# Nanobody design against the transmembrane protein 256 homolog

The binder covers a mostly hydrophobic, helical surface of the transmembrane protein 256 homolog from Mesangiospermae, with a few polar residues along its edge. It is a nanobody (VHH) that meets this surface with all three CDR loops and part of its framework. The structures are computed, and every statement about binding is inferred from them rather than measured.

Target sequence: MRMVIPTDPMLWHKVAAVSGVAALGLGTYGAHMFRPQNPRYKEIWQTASLYHLVHTAALVGAPITKRPNIFGGLLTTGIVLFSGTCYTVAYLEDRKFSSPAPIGGFAFIAAWASLLF

Starting binder: EVQLVESGGRLVRTGGSLRLSCAASGRTEGIFAMGWFRQAPGKEREVVAAIVPPFGATWHADFVKGRFTISRDNAKNTVYLQMNSLKPEDTAVYYCAAIAIVSDDGASLYWGQGTQVTVSS

Backbone model:
Amino acid sequence: MRMVIPTDPMLWHKVAAVSGVAALGLGTYGAHMFRPQNPRYKEIWQTASLYHLVHTAALVGAPITKRPNIFGGLLTTGIVLFSGTCYTVAYLEDRKFSSPAPIGGFAFIAAWASLLF
Amino acid sequence: EVQLVESGGRLVRTGGSLRLSCAASGRTEGIFAMGWFRQAPGKEREVVAAIVPPFGATWHADFVKGRFTISRDNAKNTVYLQMNSLKPEDTAVYYCAAIAIVSDDGASLYWGQGTQVTVSS
């Protein structure tokens, strides 16, 4: 997978803003409206929400990093593939849709590691 | 421009041990994350373990915790997966993956060709 990101100085703040609003909406839904048959899927939703919020907060900092597009792009990939997949799996209560999540998790690890280079 | 070559996959009995190797070559100085994935027949690829080369920080998936250990050579070009207490459900093609900086604002994900691990009952 190869990432090419346009040079917009506000890009990662805009992505963080959209992701943050989405994270709050999905978190509110998870806390008040999501009633899965198997309580395991509520735990999966909660994990998705936690990772979504934490990495959205990290996105706010991307512009001050040495490589904003690598950090921001990898965080965004992780949010979409890890948290997005986990929300989907939890909502459907069906783990067969879980396949993108491991790549998303690896993208998060890589995002944090990229700050060392 | 990074090449990854896995080796060490073979047939082992339940309860056995095996060590996989992944040799990185090419422009390896930009690699900042490496990991092992696996894919069993009819199943989706899943991450097994990951390592951050500068400090050797590691992460392992829960389904392998206590049984598998990712590590790397001090030379930074080879990572290993030590697999202990193997079960038939560990049967899969194991892939090495790396993420490397390719430009000031770009990174790429690279995959090896895979090595087959088969655990007989």

Numbering is sequential along each chain and follows no antibody scheme. Each round mutates the incumbent, the best binder so far, and is judged against it. Mutations carry forward only when the variant becomes the incumbent.

## 1. I99→F + L109→F

In CDR3, I99 rests on target F106 and A110, while L109 touches target M1 and F106 and shares a backbone hydrogen bond with M1. With phenylalanine at both positions, predicted binding is about the same. F99 additionally reaches target L74 and A107, but F109 loses M1, so the gains and losses may cancel.

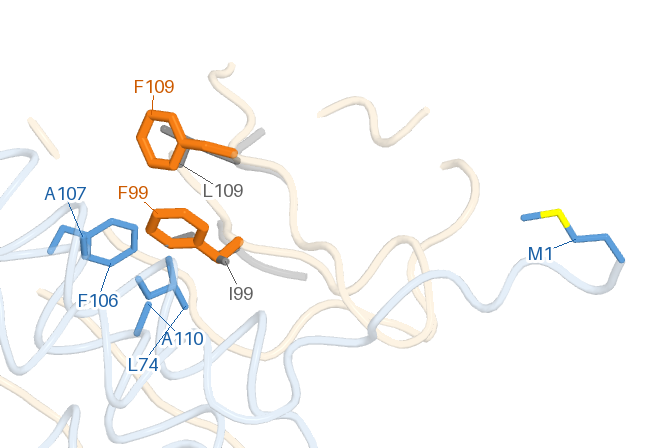
I99→F + L109→F near target M1, L74, F106, A107 and A110, with old side chains gray, new ones orange and target residues blue. Throughout, dashed lines are the polar contacts of just the one model drawn; only those that persist from model to model count as bonds in the text.

## 2. A33→F

The small A33 of CDR1 lies against target F106 and A110. Enlarging it to phenylalanine makes no real difference to predicted binding. The ring adds target I109, while binder F32 loses target L74 and binder A50 loses target F106. The extra bulk seems mainly to redistribute the packing.

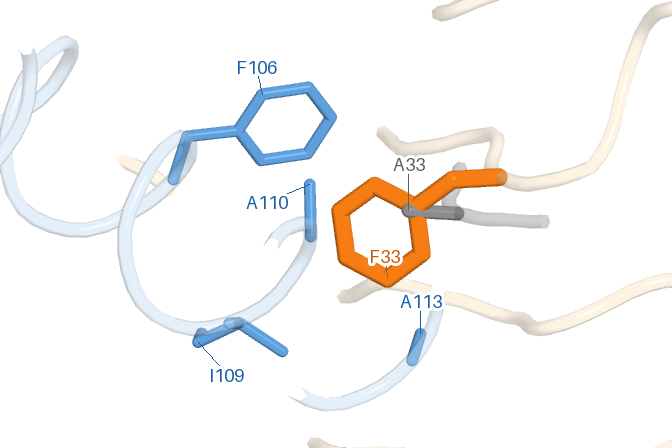
A33→F beside target F106, I109, A110 and A113.

## 3. L109→P + Y110→W

L109 contacts target M1 and F106, whereas its neighbor Y110 has no consistent partner. The double mutant is predicted to bind worse, and it cannot be placed reliably on the target. Proline restricts the backbone and may distort CDR3, though its effect cannot be separated from that of the tryptophan.

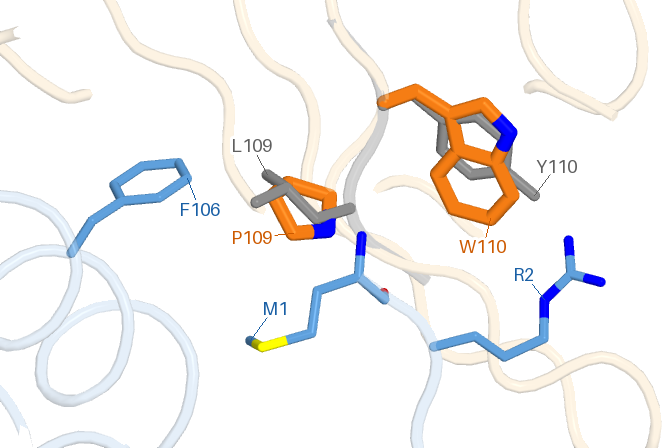
L109→P + Y110→W laid onto the incumbent's pose, near target M1, R2 and F106.

## 4. L109→Y

Here the leucine against target M1 and F106 becomes tyrosine. Predicted binding stays level. Y109 keeps the old contacts, packs against target I103 and A107, and hydrogen-bonds to their backbones. The richer contacts bring no clear benefit, perhaps because the hydroxyl must give up water to make them.

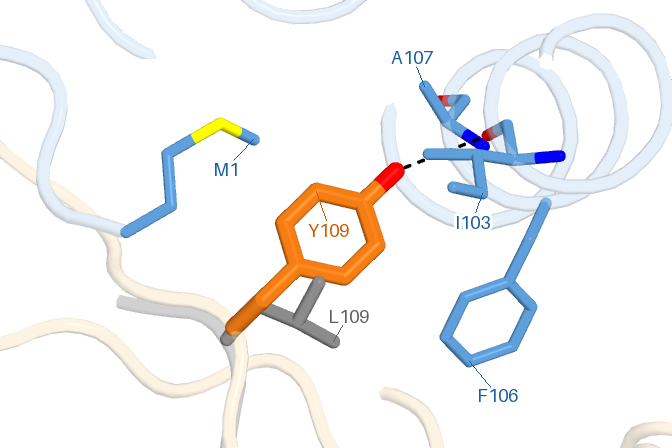
L109→Y among target M1, I103, F106 and A107.

## 5. P54→K

P54 in CDR2 sits against F117, the target's last residue. The lysine variant is predicted to bind better and becomes the incumbent. K54 touches the same residue, so the contacts do not explain the gain. Removing proline may relax the loop, or the positive charge may suit the target's nearby C-terminus.

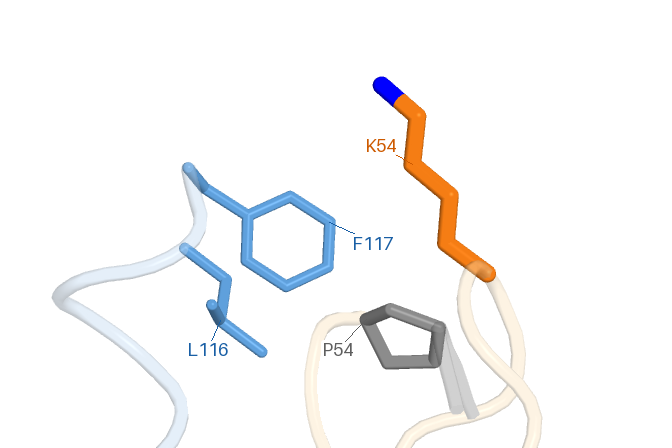
P54→K beside target L116 and F117.

## 6. D105→H

D105 in CDR3 only grazes target T7, N69 and I70. With histidine, the design is predicted to bind about as well as before. The ring settles against target N69, but trading a negative charge for this peripheral contact appears to matter little.

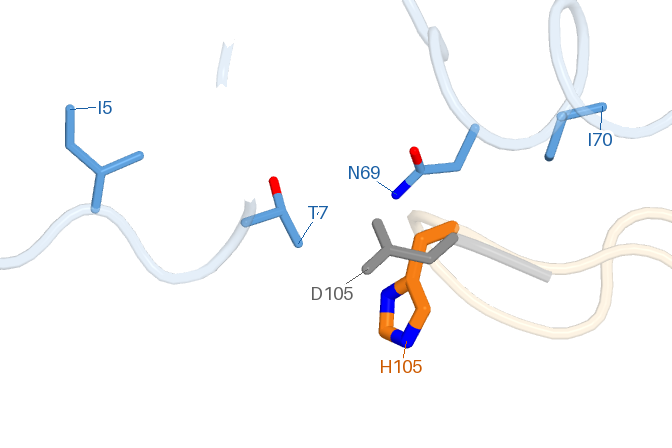
D105→H near target I5, T7, N69 and I70.

## 7. V52→L

V52 in CDR2 packs against target A113 and F117. Lengthening it to leucine gives a variant predicted to bind worse. L52 keeps only A113, and binder L109 loses target F106, although binder A107 gains target I70. The longer side chain may shift how the nanobody sits on the helix.

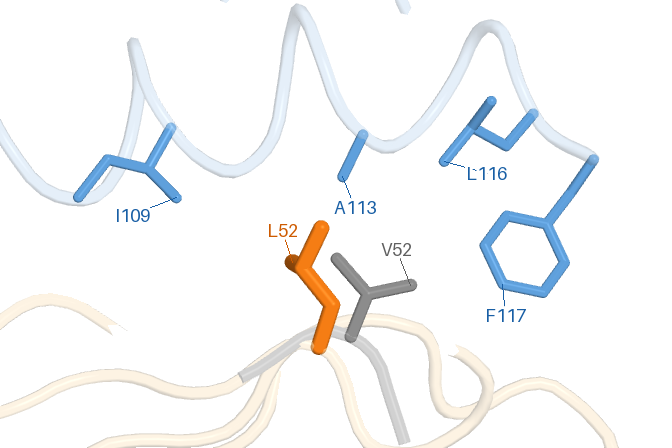
V52→L facing target I109, A113, L116 and F117.

## 8. W59→F

W59 in CDR2 leans on target I109. Phenylalanine leaves predicted binding essentially unchanged. It touches the same isoleucine, which suggests that a single ring supplies enough nonpolar surface here.

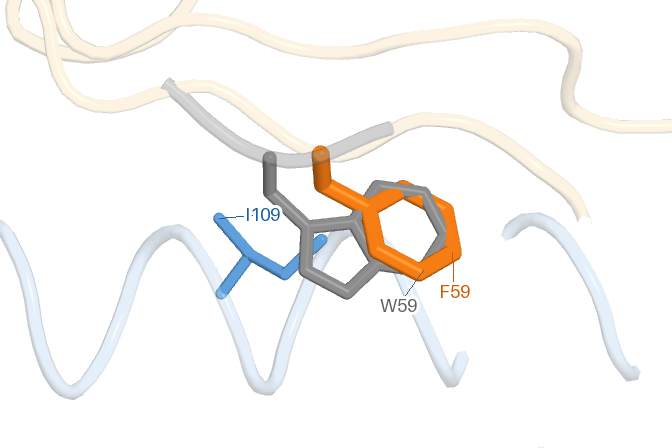
W59→F against target I109.

## 9. V52→L + G106→M

Leucine again replaces the valine on target A113 and F117, and methionine replaces a CDR3 glycine that skims target I70. The pair is predicted to bind much like the incumbent. L52 again loses F117, and M106 only brushes target M3 and I70. Binder D104 and D105 gain hydrogen bonds to target R67 and N69, respectively, which may offset the cost of the leucine.

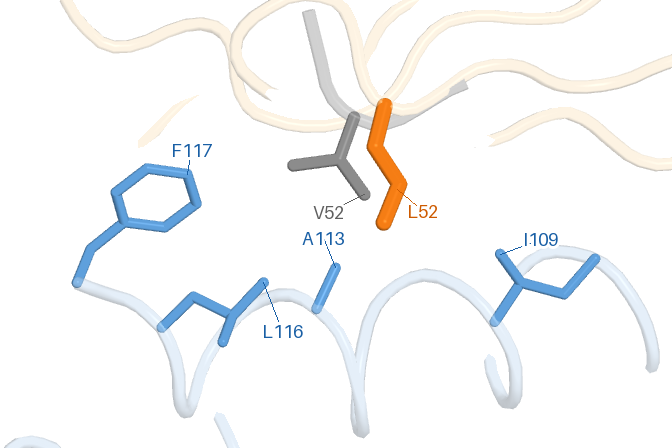
V52→L with target I109, A113, L116 and F117.

## 10. G35→K

G35, at the end of CDR1, makes marginal contact with target F106. With lysine there, the design is predicted to bind far worse, and no dependable pose emerges. The glycine probably leaves room for the target's aromatic ring. A lysine would crowd that space and bury a charge among hydrophobic side chains.

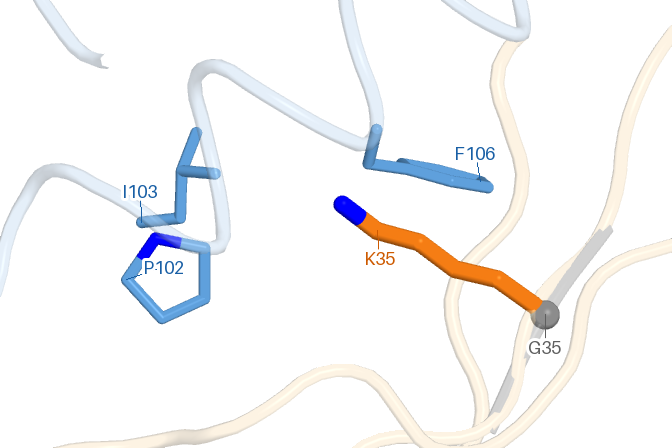
G35→K laid onto the incumbent's pose, near target P102, I103 and F106.

## 11. F32→L

F32 in CDR1 spans target L74, A110, A113, S114 and F117. The leucine variant is predicted to bind far better and takes over as incumbent, retaining K54. L32 keeps all those partners except L74. Elsewhere, binder A97 gains target F106 and binder F37 loses target I103. Leucine may seat more comfortably against the helix, but these modest contact changes do not account for so large a gain.

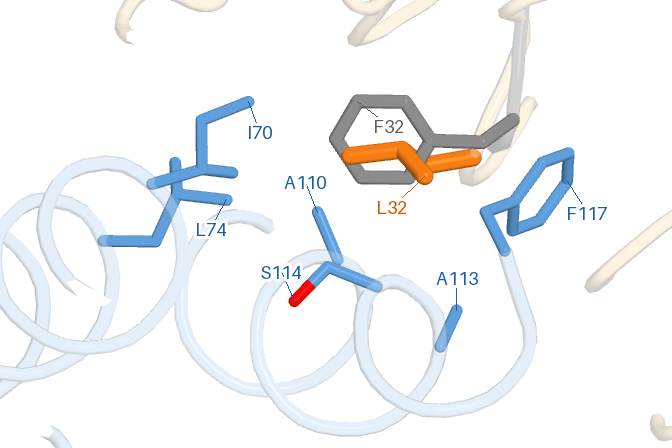
F32→L among target I70, L74, A110, A113, S114 and F117.

## 12. A107→M

Binder A107 in CDR3 forms a backbone-to-backbone hydrogen bond with target M3. Predicted binding is worse with methionine. The new side chain reaches target I70 and L74, but the hydrogen bond disappears and binder L32 loses target A113. Making room for it may disturb the neighboring packing.

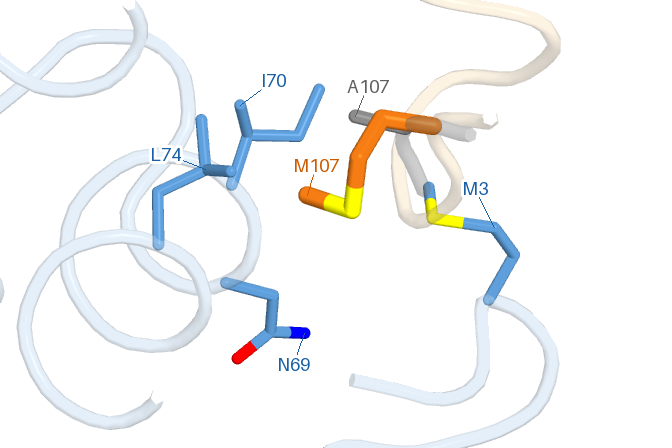
A107→M near target M3, N69, I70 and L74.

## 13. V102→Y

V102 in CDR3 hardly reaches target R2. Tyrosine is predicted to bind neither better nor worse. It lies against R2 and hydrogen-bonds to the backbone of target M3, while binder D104 gains a salt bridge to target R67. Binder L32 loses target A113, possibly offsetting these gains at the edge.

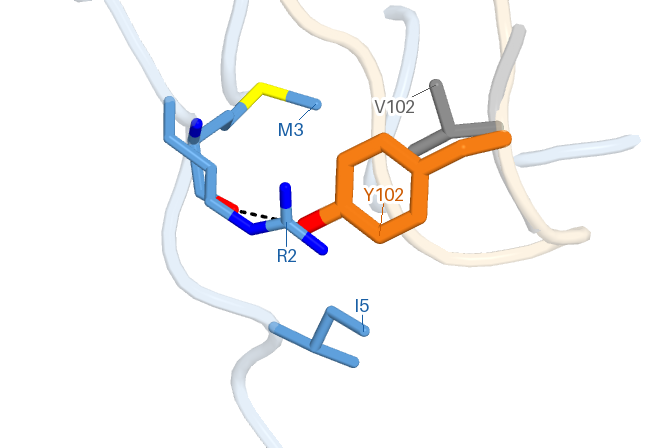
V102→Y beside target R2, M3 and I5.

## 14. F55→V + G106→D

F55 in CDR2 rests on target L116, and G106 in CDR3 lightly touches target I5 and I70. This variant is predicted to bind better, so both mutations join L32 and K54 in the incumbent.

V55 still meets L116, and D106 only grazes I70. Binder K54 gains target L116, binder F37 regains target I103, and binder D104 forms a salt bridge with target R67, while the backbone bond from binder A107 to target M3 is lost. Valine may make room for K54, and aspartate may reshape CDR3, but neither can be credited alone.

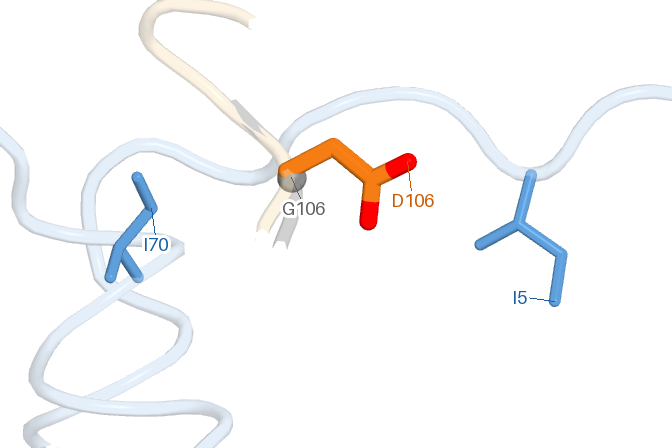
G106→D near target I5 and I70.

## 15. V55→T + D105→N

V55 contacts target L116, and D105 now packs against and hydrogen-bonds to target N69. These two shape-preserving swaps leave predicted binding about where it was. N105 keeps both interactions, suggesting that they need no charge. The more polar T55 retains only a faint contact with L116.

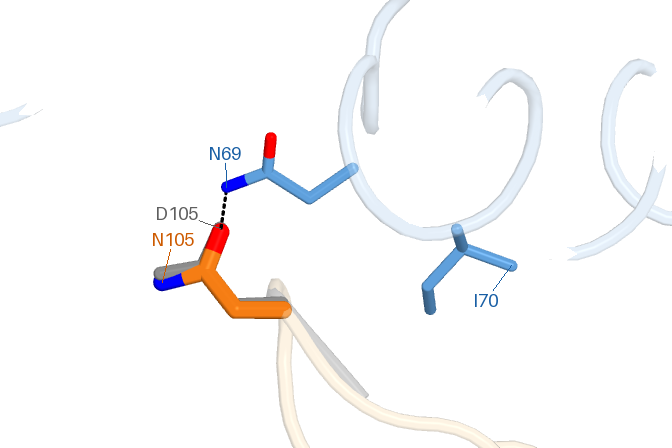
D105→N beside target N69 and I70.

## 16. D106→W

Binder D106 has only a glancing contact with target I70. The tryptophan variant is predicted to bind comparably. Despite its size, it engages I70 no more closely, so this side chain probably points largely toward solvent.

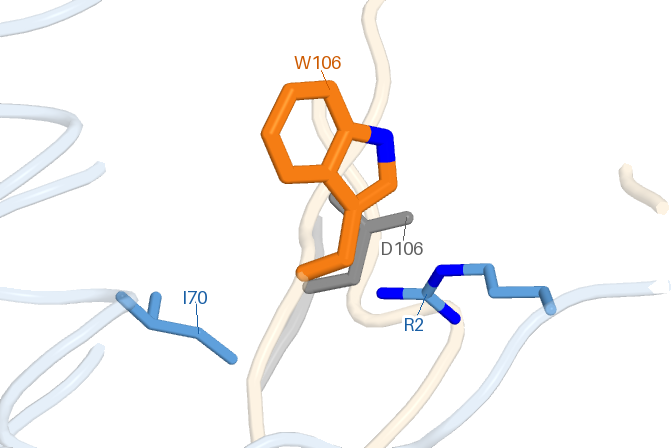
D106→W near target R2 and I70.

## 17. E29→R + L32→P

In CDR1, E29 just reaches target F117, and L32 covers target A110, A113, S114 and F117. Predicted binding holds steady after both mutations. P32 keeps the leucine's partners, while R29 brings a positive charge close to target R67. New packing by binder I101 and A107 may balance that repulsion and the contacts lost by binder V55, D105 and L109.

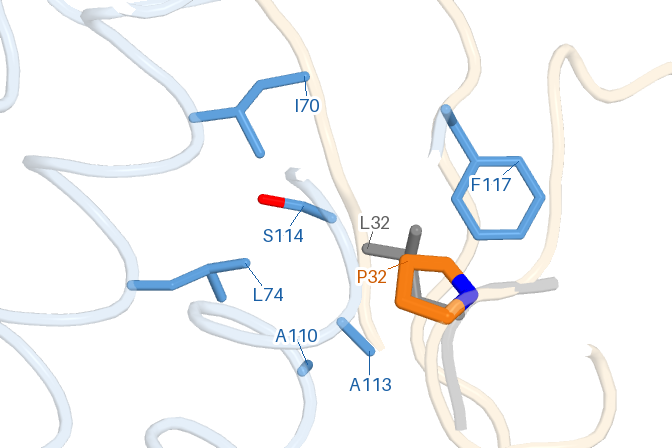
L32→P among target I70, L74, A110, A113, S114 and F117.

## 18. L32→Y + M34→I

L32, on target A110, A113, S114 and F117, changes together with M34, which scarcely meets target F106. The result is predicted to bind on a par with the incumbent. Y32 keeps those partners and adds target I70, I34 remains marginal, and binder I101 loses target F117. An aromatic ring apparently fits at position 32 in this setting, so size alone is unlikely to explain round 11.

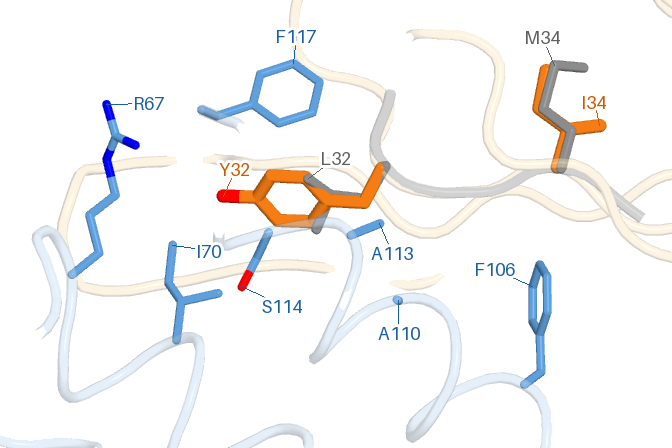
L32→Y + M34→I with target R67, I70, F106, A110, A113, S114 and F117.

## 19. L32→H + L109→E

L32 covers the same patch from target A110 to F117, and L109 now rests on target I103 and F106. With both leucines made polar, the design is predicted to bind far worse. H32 keeps its packing and hydrogen-bonds to the backbone of target A110, but E109 has no lasting contact and binder K54 loses target L116. A carboxylate facing a hydrophobic patch is the likelier cause, although neither mutation is tested alone.

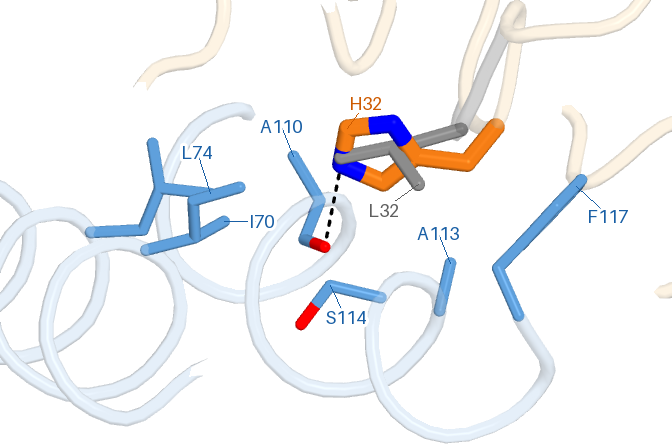
L32→H among target I70, L74, A110, A113, S114 and F117.

## What the target wants from a binder

The best design is the incumbent from round 14, carrying F32→L + P54→K + F55→V + G106→D. It is predicted to bind far better than the start, and its interface is modelled with confidence.

Final binder: EVQLVESGGRLVRTGGSLRLSCAASGRTEGILAMGWFRQAPGKEREVVAAIVPKVGATWHADFVKGRFTISRDNAKNTVYLQMNSLKPEDTAVYYCAAIAIVSDDDASLYWGQGTQVTVSS

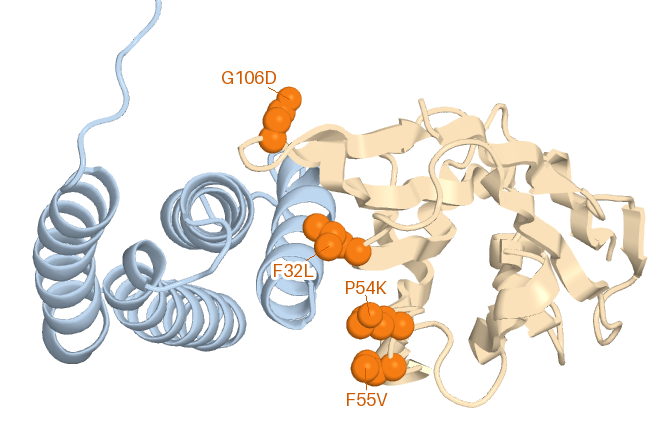
The final complex, with the target pale blue, the binder pale orange and side chains that differ from the start as orange spheres.

The predictions favor a hydrophobic cradle for the target helix running from P102 to L116. Binder A33, F37, A50, A97, I99 and L109 surround target F106, while binder L32, V52, K54 and V55 cover the stretch from target A110 to F117. At the polar edge, binder D104 pairs with target R67 and binder D105 hydrogen-bonds to target N69.

On the binder, leucine at 32 and lysine at 54 have the clearest support, since each improves predicted binding as a single mutation. Proline and tyrosine at 32 are tolerated in double mutants, and valine at 55 and aspartate at 106 are supported only as a pair. The predictions also favor keeping glycine at 35, valine at 52, alanine at 107, and leucine or an aromatic residue at 109.

They disfavor charge beside target F106, as with lysine at 35 and probably glutamate at 109, and proline at 109 is also suspect. Larger aromatic side chains at 33, 99, 102 and 109 add contacts without improving predicted binding, so fit appears to matter more than bulk.